Fitting a minibinder to a diaminobutyrate aminotransferase

An extended, proline-rich stretch of protein offers no deep pocket, only exposed backbone and scattered greasy side chains. This site on diaminobutyrate--2-oxoglutarate aminotransferase from Cellvibrionales sets such a stretch beside helices and a partly polar loop, so a binder must satisfy hydrogen bonds while covering hydrophobic surface.

Target sequence: MKFPIPEPSALKHKVQLSLEEIILIFNDSFSFRYNIRLEGGANEPIYLPSNSDCKTNRLIFRNNYISSALHEVAHWCLAGDERREKIDYGYWYNSDGRSNIAQKKFEQVEVKPQALEWIFSVASNNTFHISVDNIDGDREPSWYFSKSISDQVHSWCTESLPNRALLFVNALVCYTGINPFDSSLYQFCSDQ

Starting binder, 63 residues: SKNEFIRDFVAKMANMTSDSPYTLAQLEQLLEAFIADHGPEDGYRLERFRITKEGDQWYIEAR

Folding the sequences together gives this model.
């Protein structure tokens, strides 16, 4: 028996998800299977595995920004099983950005996480900006870094996401109705 | 059943928005996402379904 797949609507007003909704969606999606909770309010991001005092793994993002939350979820979706069993203090090994080698290494390890962050931002109908670890006054990402992130996003529009990322994207778009694999949603803009 | 699973997937797709028509790759990823949410414990896999196009209309069926 064949079932017709309905055409997507072009005219819907798209719902923008709030930080509280994103936290609830993450926790509903992953708390049972991964025993994990997404939390804000840290000065620096940290992953805390469960212990005798707290039975839940905790993925803690910086302050209360949606971008910080989605960024940490992206890293978590890419992390292997061993890394999820250890305390992870996030960025402090490469935070200063003063060395050209350190900056190039930062960019190399950040392509996939920021590509996922972009997809999660689009799926939740929120704005994405590339994050750089740059202490000079420019604050703009390199063209090569920006292009690498875009290439990765467009590759994932036609290839499978990592499993946890796929689950999270599906949960987000259940609320927004956005097709996150529509590559036209991922465009560079000089003022965004 | 597979037909009930397909009806639930199609019902989800009725709420989707997009600026362009679906491609096969997009539909396969959306189905894979739906399977990941509902199907691994029930034994559903992407290979158990077929997505075809007749004219301008996409269809899904169980294999």
């Amino acid at each position: 028996m064949k079932f017709p797949i309905p055409e997507p609507s072009a005219l819907k007003h798209k719902v923008q998800l709030s930080l509280e909704e994103i936290i609830l969606i993450f926790n509903d999606s992953f708390s049972f299977r991964y025993n994990i909770r997404l939390e804000g309010g840290a000065n620096e991001p940290i992953y805390l595995p469960s212990n005798s005092d707290c039975k839940t793994n905790r993925l803690i993002f910086r302050n209360n920004y949606i971008s910080s939350a989605l960024h940490e979820v992206a890293h978590w979706c890419l992390a292997g099983d061993e890394r999820r069993e250890k305390i992870d203090y996030g960025y402090w090994y490469n935070s200063d950005g003063r060395s050209n080698i350190a900056q190039k290494k930062f960019e190399q390890v950040e392509v996939k996480p920021q590509a996922l962050e972009w997809i999660f931002s689009v799926a939740s109908n929120n704005t994405f900006h590339i994050s750089v670890d740059n202490i000079d006054g420019d604050r703009e990402p390199s063209w090569y870094f920006s292009k690498s992130i875009s290439d990765q996003v467009h590759s994932w529009c036609t290839e499978s996401l990592p499993n946890r990322a796929l689950l999270f994207v599906n949960a987000l778009v259940c609320y927004t109705g956005i097709n996150p694999f529509d590559s036209s949603l991922y465009q560079f803009c000089s003022d965004q | 059943s597979k037909n009930e699973f397909i009806r639930d997937f199609v019902a989800k797709m009725a709420n989707m928005t997009s600026d362009s028509p679906y491609t096969l790759a997009q539909l396969e990823q959306l189905l894979e996402a739906f399977i990941a949410d509902h199907g691994p414990e029930d034994g559903y896999r992407l290979e158990r379904f077929r997505i075809t196009k007749e004219g301008d209309q996409w269809y899904i069926e169980a294999r």

All structures and outcomes here are computed, and none has been confirmed by experiment. Each mutant is compared with the running best, initially the starting binder.

Would you keep or drop A33I, in the binder's second helix? Prediction: drop it; binding suffers badly. Alanine rests against target L166 and N170, whereas the isoleucine mutant cannot be placed reliably. A branched side chain may be too bulky where these helices meet.

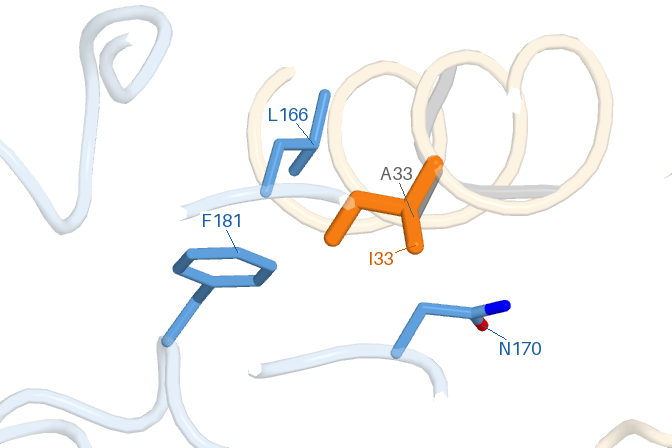
A33I overlaid on the earlier pose near target L166 and N170, with the old side chain gray, the new one orange and target residues blue. Only one of the repeated predictions is pictured each time, with dashes for its possible hydrogen bonds; the text follows the consensus of the predictions, so the two can differ.

Is the interaction likely to be reinforced by S18R, in the loop after the binder's first helix? Prediction: no, likely undermined. Serine touches target P8, pairs backbones with S9 and hydrogen-bonds to D182. Arginine might complement that aspartate, but its pose is uncertain, perhaps because it is too long.

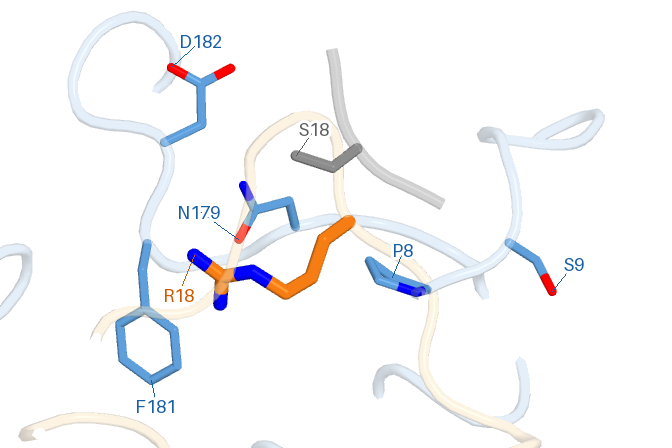
S18R near target P8, S9 and D182.

Will Y22S+W58D, in the binder's loop and second strand, let it engage the target more strongly? Prediction: no, less strongly. Y22 covers target P8, while W58 lies against target I5 and pairs with its backbone. The mutant has no dependable pose. Losing aromatic cover is a plausible cause, though neither edit can be blamed alone.

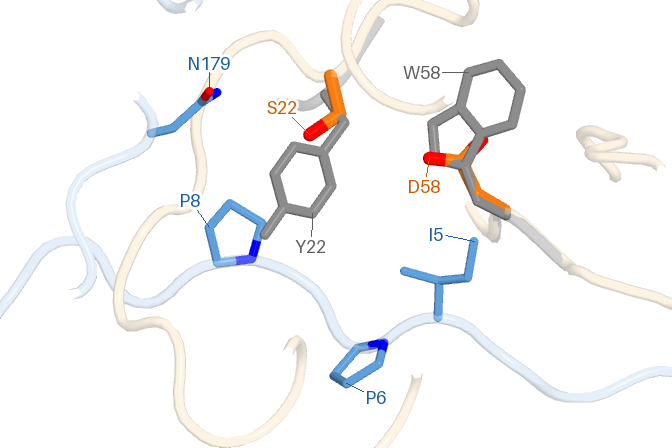
Y22S+W58D overlaid on the earlier pose near target I5 and P8.

Would you keep the loop edit T17S? Prediction: keep it; binding improves. Serine preserves the backbone bonds to target G177 and N179, gives up a side-chain bond to G177, and touches L11 instead of S9. Binder S18 gains a hydrogen bond to target N179, and binder D19 reaches target L11. Shedding a methyl group may let the loop settle. This becomes the running best.

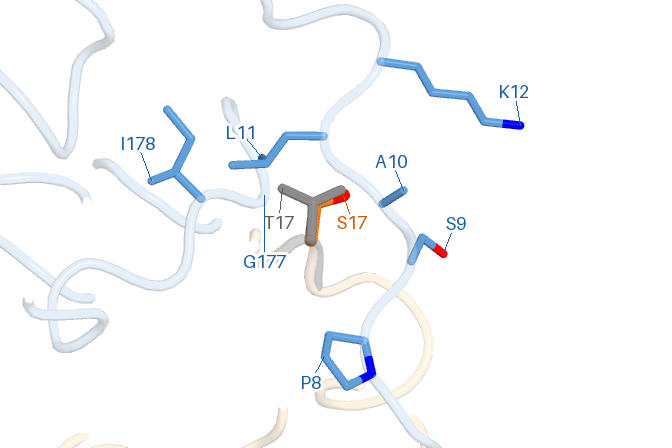
T17S near target S9, L11 and G177.

With S17 in place, is A33I likely to reinforce the interaction? Prediction: no, likely to undermine it. Isoleucine keeps alanine's contacts with target L166 and N170, but binder A36 leaves target L167. New hydrogen bonds from binder S20 and D37 do not compensate, suggesting that the bulk unseats the helix.

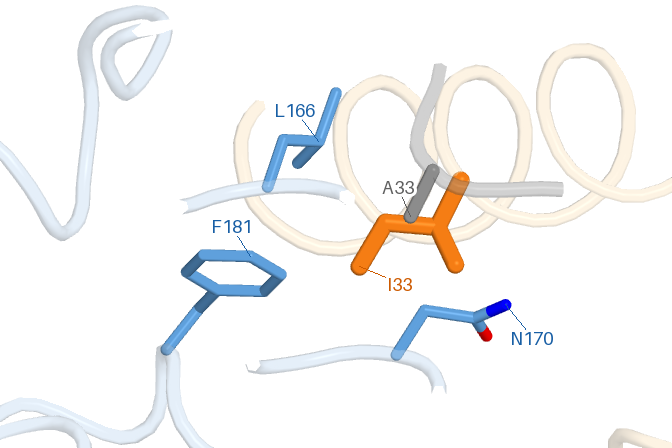
A33I near target L166 and N170.

Will S18D let the binder engage more strongly? Prediction: no, far less strongly. Serine now hydrogen-bonds to target N179 as well as D182, and aspartate leaves the pose unresolved. A charged group may fit poorly here, particularly a negative one beside D182.

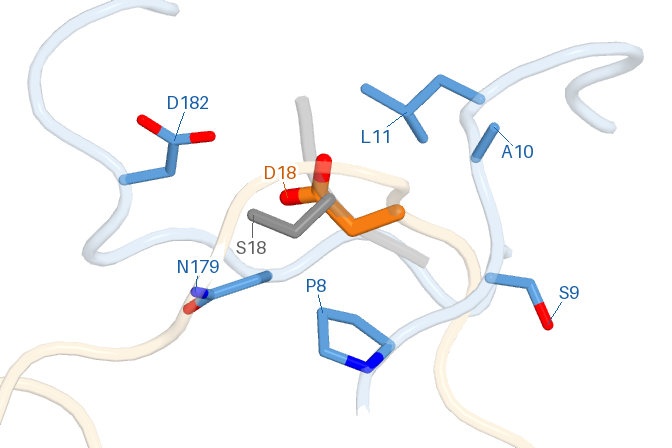
S18D overlaid on the earlier pose near target S9, N179 and D182.

Keep or drop S20K+A33D, in the loop and second helix? Prediction: drop it; binding suffers heavily. S20 hydrogen-bonds to target D182, and A33 meets target L166 and N170. No trustworthy pose emerges. Lysine could spoil a short polar contact, or aspartate could be costly to bury, but their effects cannot be separated.

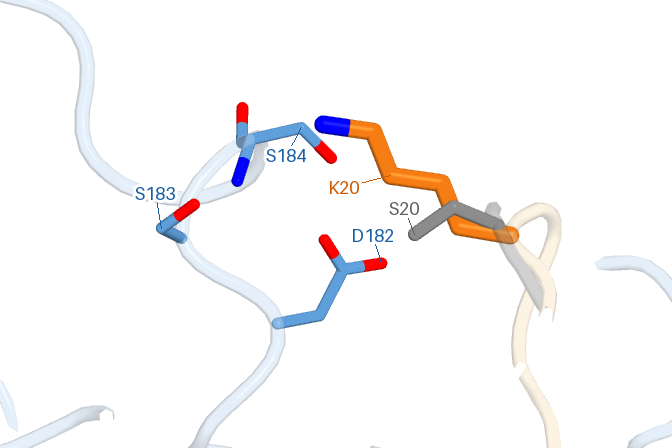
S20K overlaid on the earlier pose near target D182 and S184.

Is I60F, in the second strand, likely to reinforce the interaction? Prediction: no, likely to undermine it severely. Like isoleucine, phenylalanine pairs backbones with target F3 and touches I5. However, binder N3 and R7 lose their hold on target F3, so the ring may crowd the space between strand and first helix.

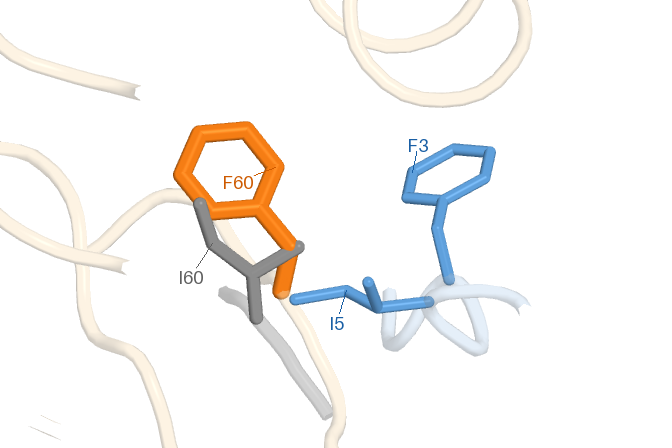
I60F near target F3 and I5.

Will the loop edit M16V make the binder engage more strongly? Prediction: yes, more strongly. Valine retains the backbone bond to target S9 and the contacts with G177 and N179, and adds I178. Nearby, binder M13 moves from target I5 to P6, V10 leaves that proline, and the backbones of K12 and A14 bond to target N170, replacing a side-chain bond from K12. A compact branched residue may suit this turn better than flexible methionine. The running best now carries T17S+M16V.

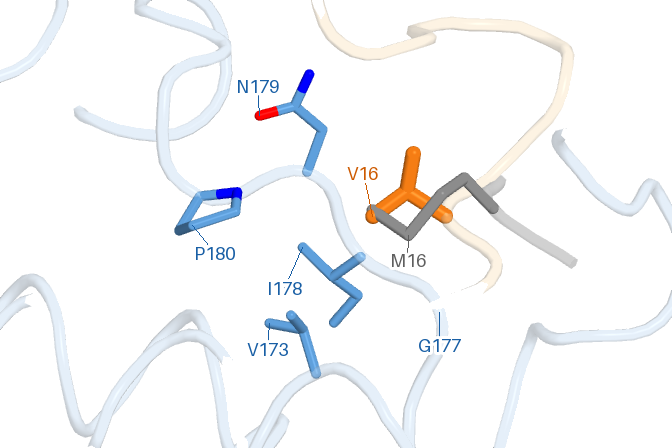
M16V near target G177, I178 and N179.

Would you keep S18D on this background? Prediction: drop it; binding suffers badly. Here serine touches target P8 and pairs backbones with S9, without bonding to D182. Aspartate still yields no reliable pose, so the loss of that hydrogen bond is unlikely to be the whole explanation.

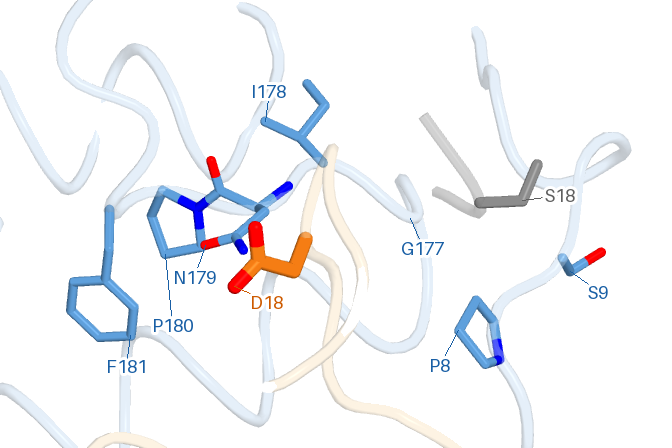
S18D overlaid on the earlier pose near target P8, S9 and N179.

Are the loop edits S20N+Y22W likely to reinforce the interaction? Prediction: yes, likely to reinforce it. Asparagine keeps a hydrogen bond to target D182 and adds S184, though the backbone bond to N179 goes. Tyrosine touches target N179 and F181; tryptophan spans E7, P8 and N179 and hydrogen-bonds to the backbone of P6. Binder S17 gains target L11 and K14, while binder K12 and A14 release target N170. Longer polar reach and a broader ring could both help, and the edits join the running best with the credit undivided.

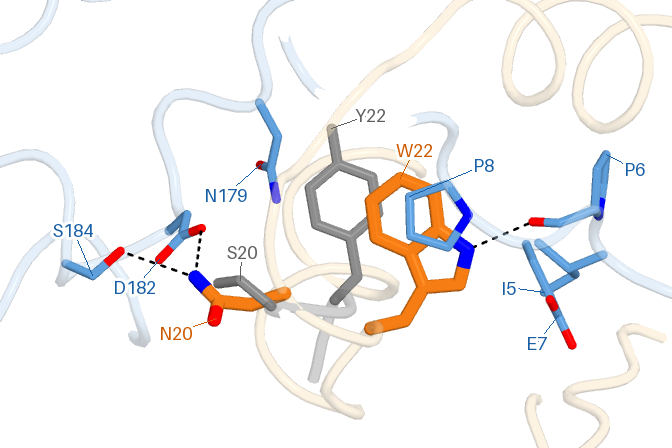
S20N+Y22W near target P6, P8, D182 and S184, with the old binder overlaid on the new pose.

With the loop remodelled, will A33I let the binder engage more strongly? Prediction: no, far less strongly. Alanine sits against target N170, and isoleucine makes the placement uncertain. The apparent size limit persists across backgrounds.

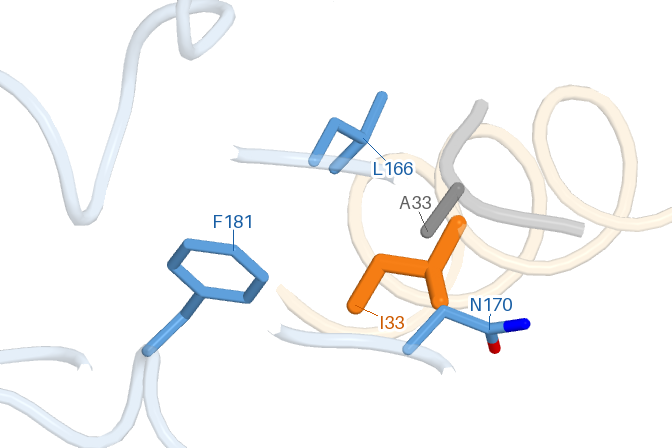
A33I near target L166, N170 and F181.

Keep or drop S18V+A36Q, in the loop and second helix? Prediction: drop it; binding falls sharply. S18 contacts target P8, S9 and D182, while A36 touches target L167 and bonds through its backbone to target R33. The mutant's pose is unresolved. Valine removes a hydroxyl and glutamine adds bulk, and either could be responsible.

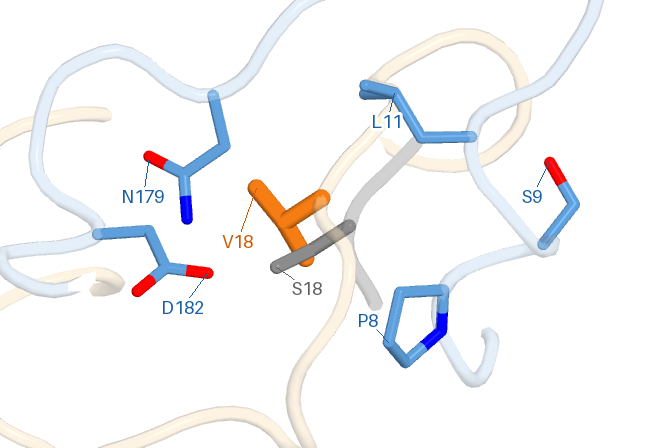
S18V overlaid on the earlier pose near target P8, S9 and D182.

Is R7M+L27P, with an edit in each helix, likely to reinforce the interaction? Prediction: no, likely to undermine it greatly. R7 leans on target F3 and L27 on target I5, and the mutant finds no convincing placement. Proline tends to break helices, making it the natural suspect, but it is not tested alone.

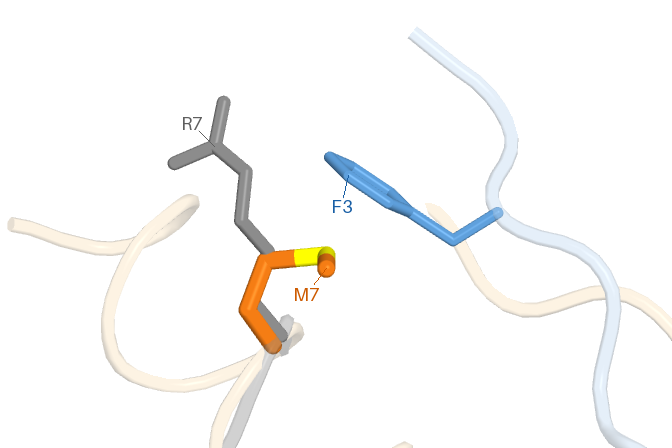
R7M overlaid on the earlier pose near target F3.

Will Y59W, in the second strand, let the binder engage more strongly? Prediction: no, about as strongly. Tryptophan keeps tyrosine's contacts with target K2 and P4 and adds F3. Binder I60 also gains side-chain contact with target F3 and binder D37 bonds to target N170, but binder Q57 loses target P4. Either ring seems adequate, and the running best retains tyrosine.

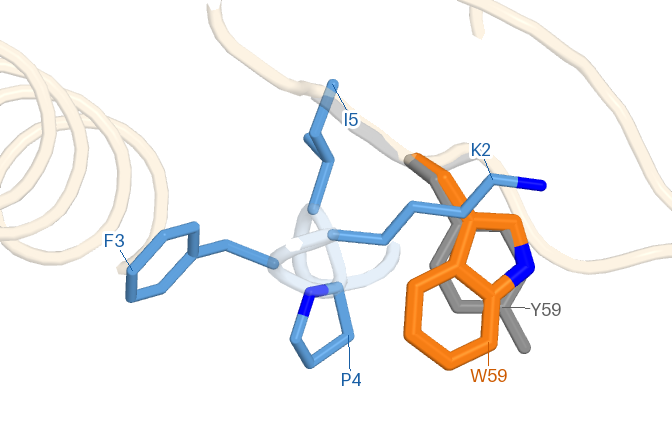
Y59W near target K2, F3 and P4.

Would you keep the loop edit P21F? Prediction: drop it; binding suffers badly. Proline only grazes target P8, whereas phenylalanine reaches N179, P180 and F181 in a shifted pose. Binder K12 and A14 regain target N170, but S17 loses its bonds to target K14 and N179, and S18 leaves target P8. Proline may matter mainly for holding the loop in shape.

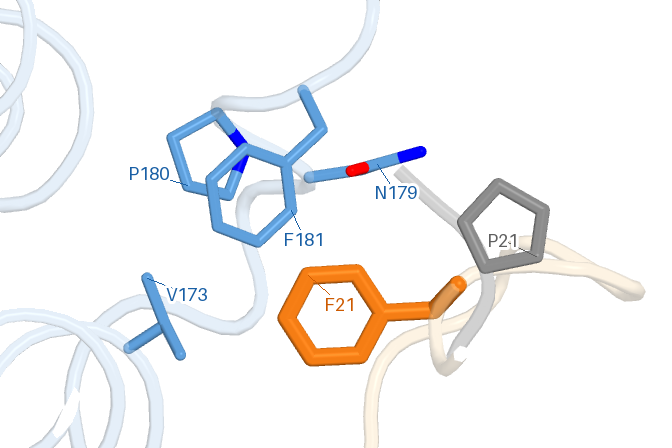
P21F near target N179, P180 and F181, with the old binder overlaid on the new pose.

The best design overall carries M16V+T17S+S20N+Y22W. It is predicted to bind far better than the start, with a confidently modelled interface.

Final binder: SKNEFIRDFVAKMANVSSDNPWTLAQLEQLLEAFIADHGPEDGYRLERFRITKEGDQWYIEAR

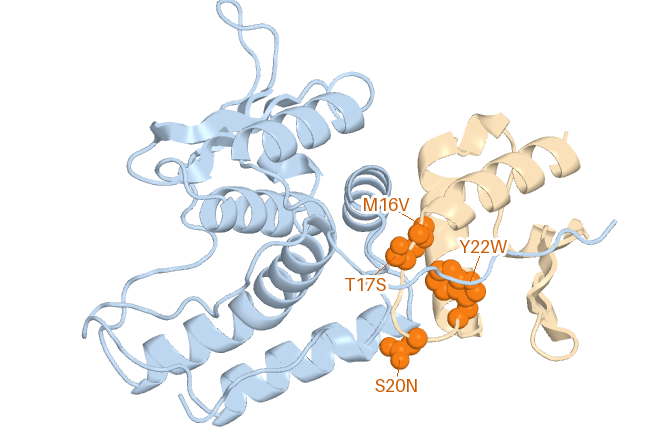
The final complex, with the target pale blue, the binder pale orange and the changed side chains as orange spheres.

The predictions favor a binder that holds the target's extended N-terminal stretch along a strand. Binder W58 and I60 pair backbones with target I5 and F3, while the first helix covers F3 and L27 meets I5. Isoleucine is preferred to phenylalanine at 60, and either tyrosine or tryptophan serves at 59.

In the binder's loop, which bridges that stretch and the target's G177 to S184 segment, they favor compact valine at 16, small polar serines at 17 and 18, and proline at 21. Hydrogen-bonding asparagine at 20 and broad tryptophan at 22 are supported as a pair.

Along the second helix, binder Q26, Q29 and L30 surround target F181, and position 33 does best as a small alanine facing target N170. The modelled results argue against charge at 18 and bulk at 21, 33 or 60. On the weaker evidence of paired edits, they also discourage stripping the rings from 22 and 58 or putting proline into the second helix.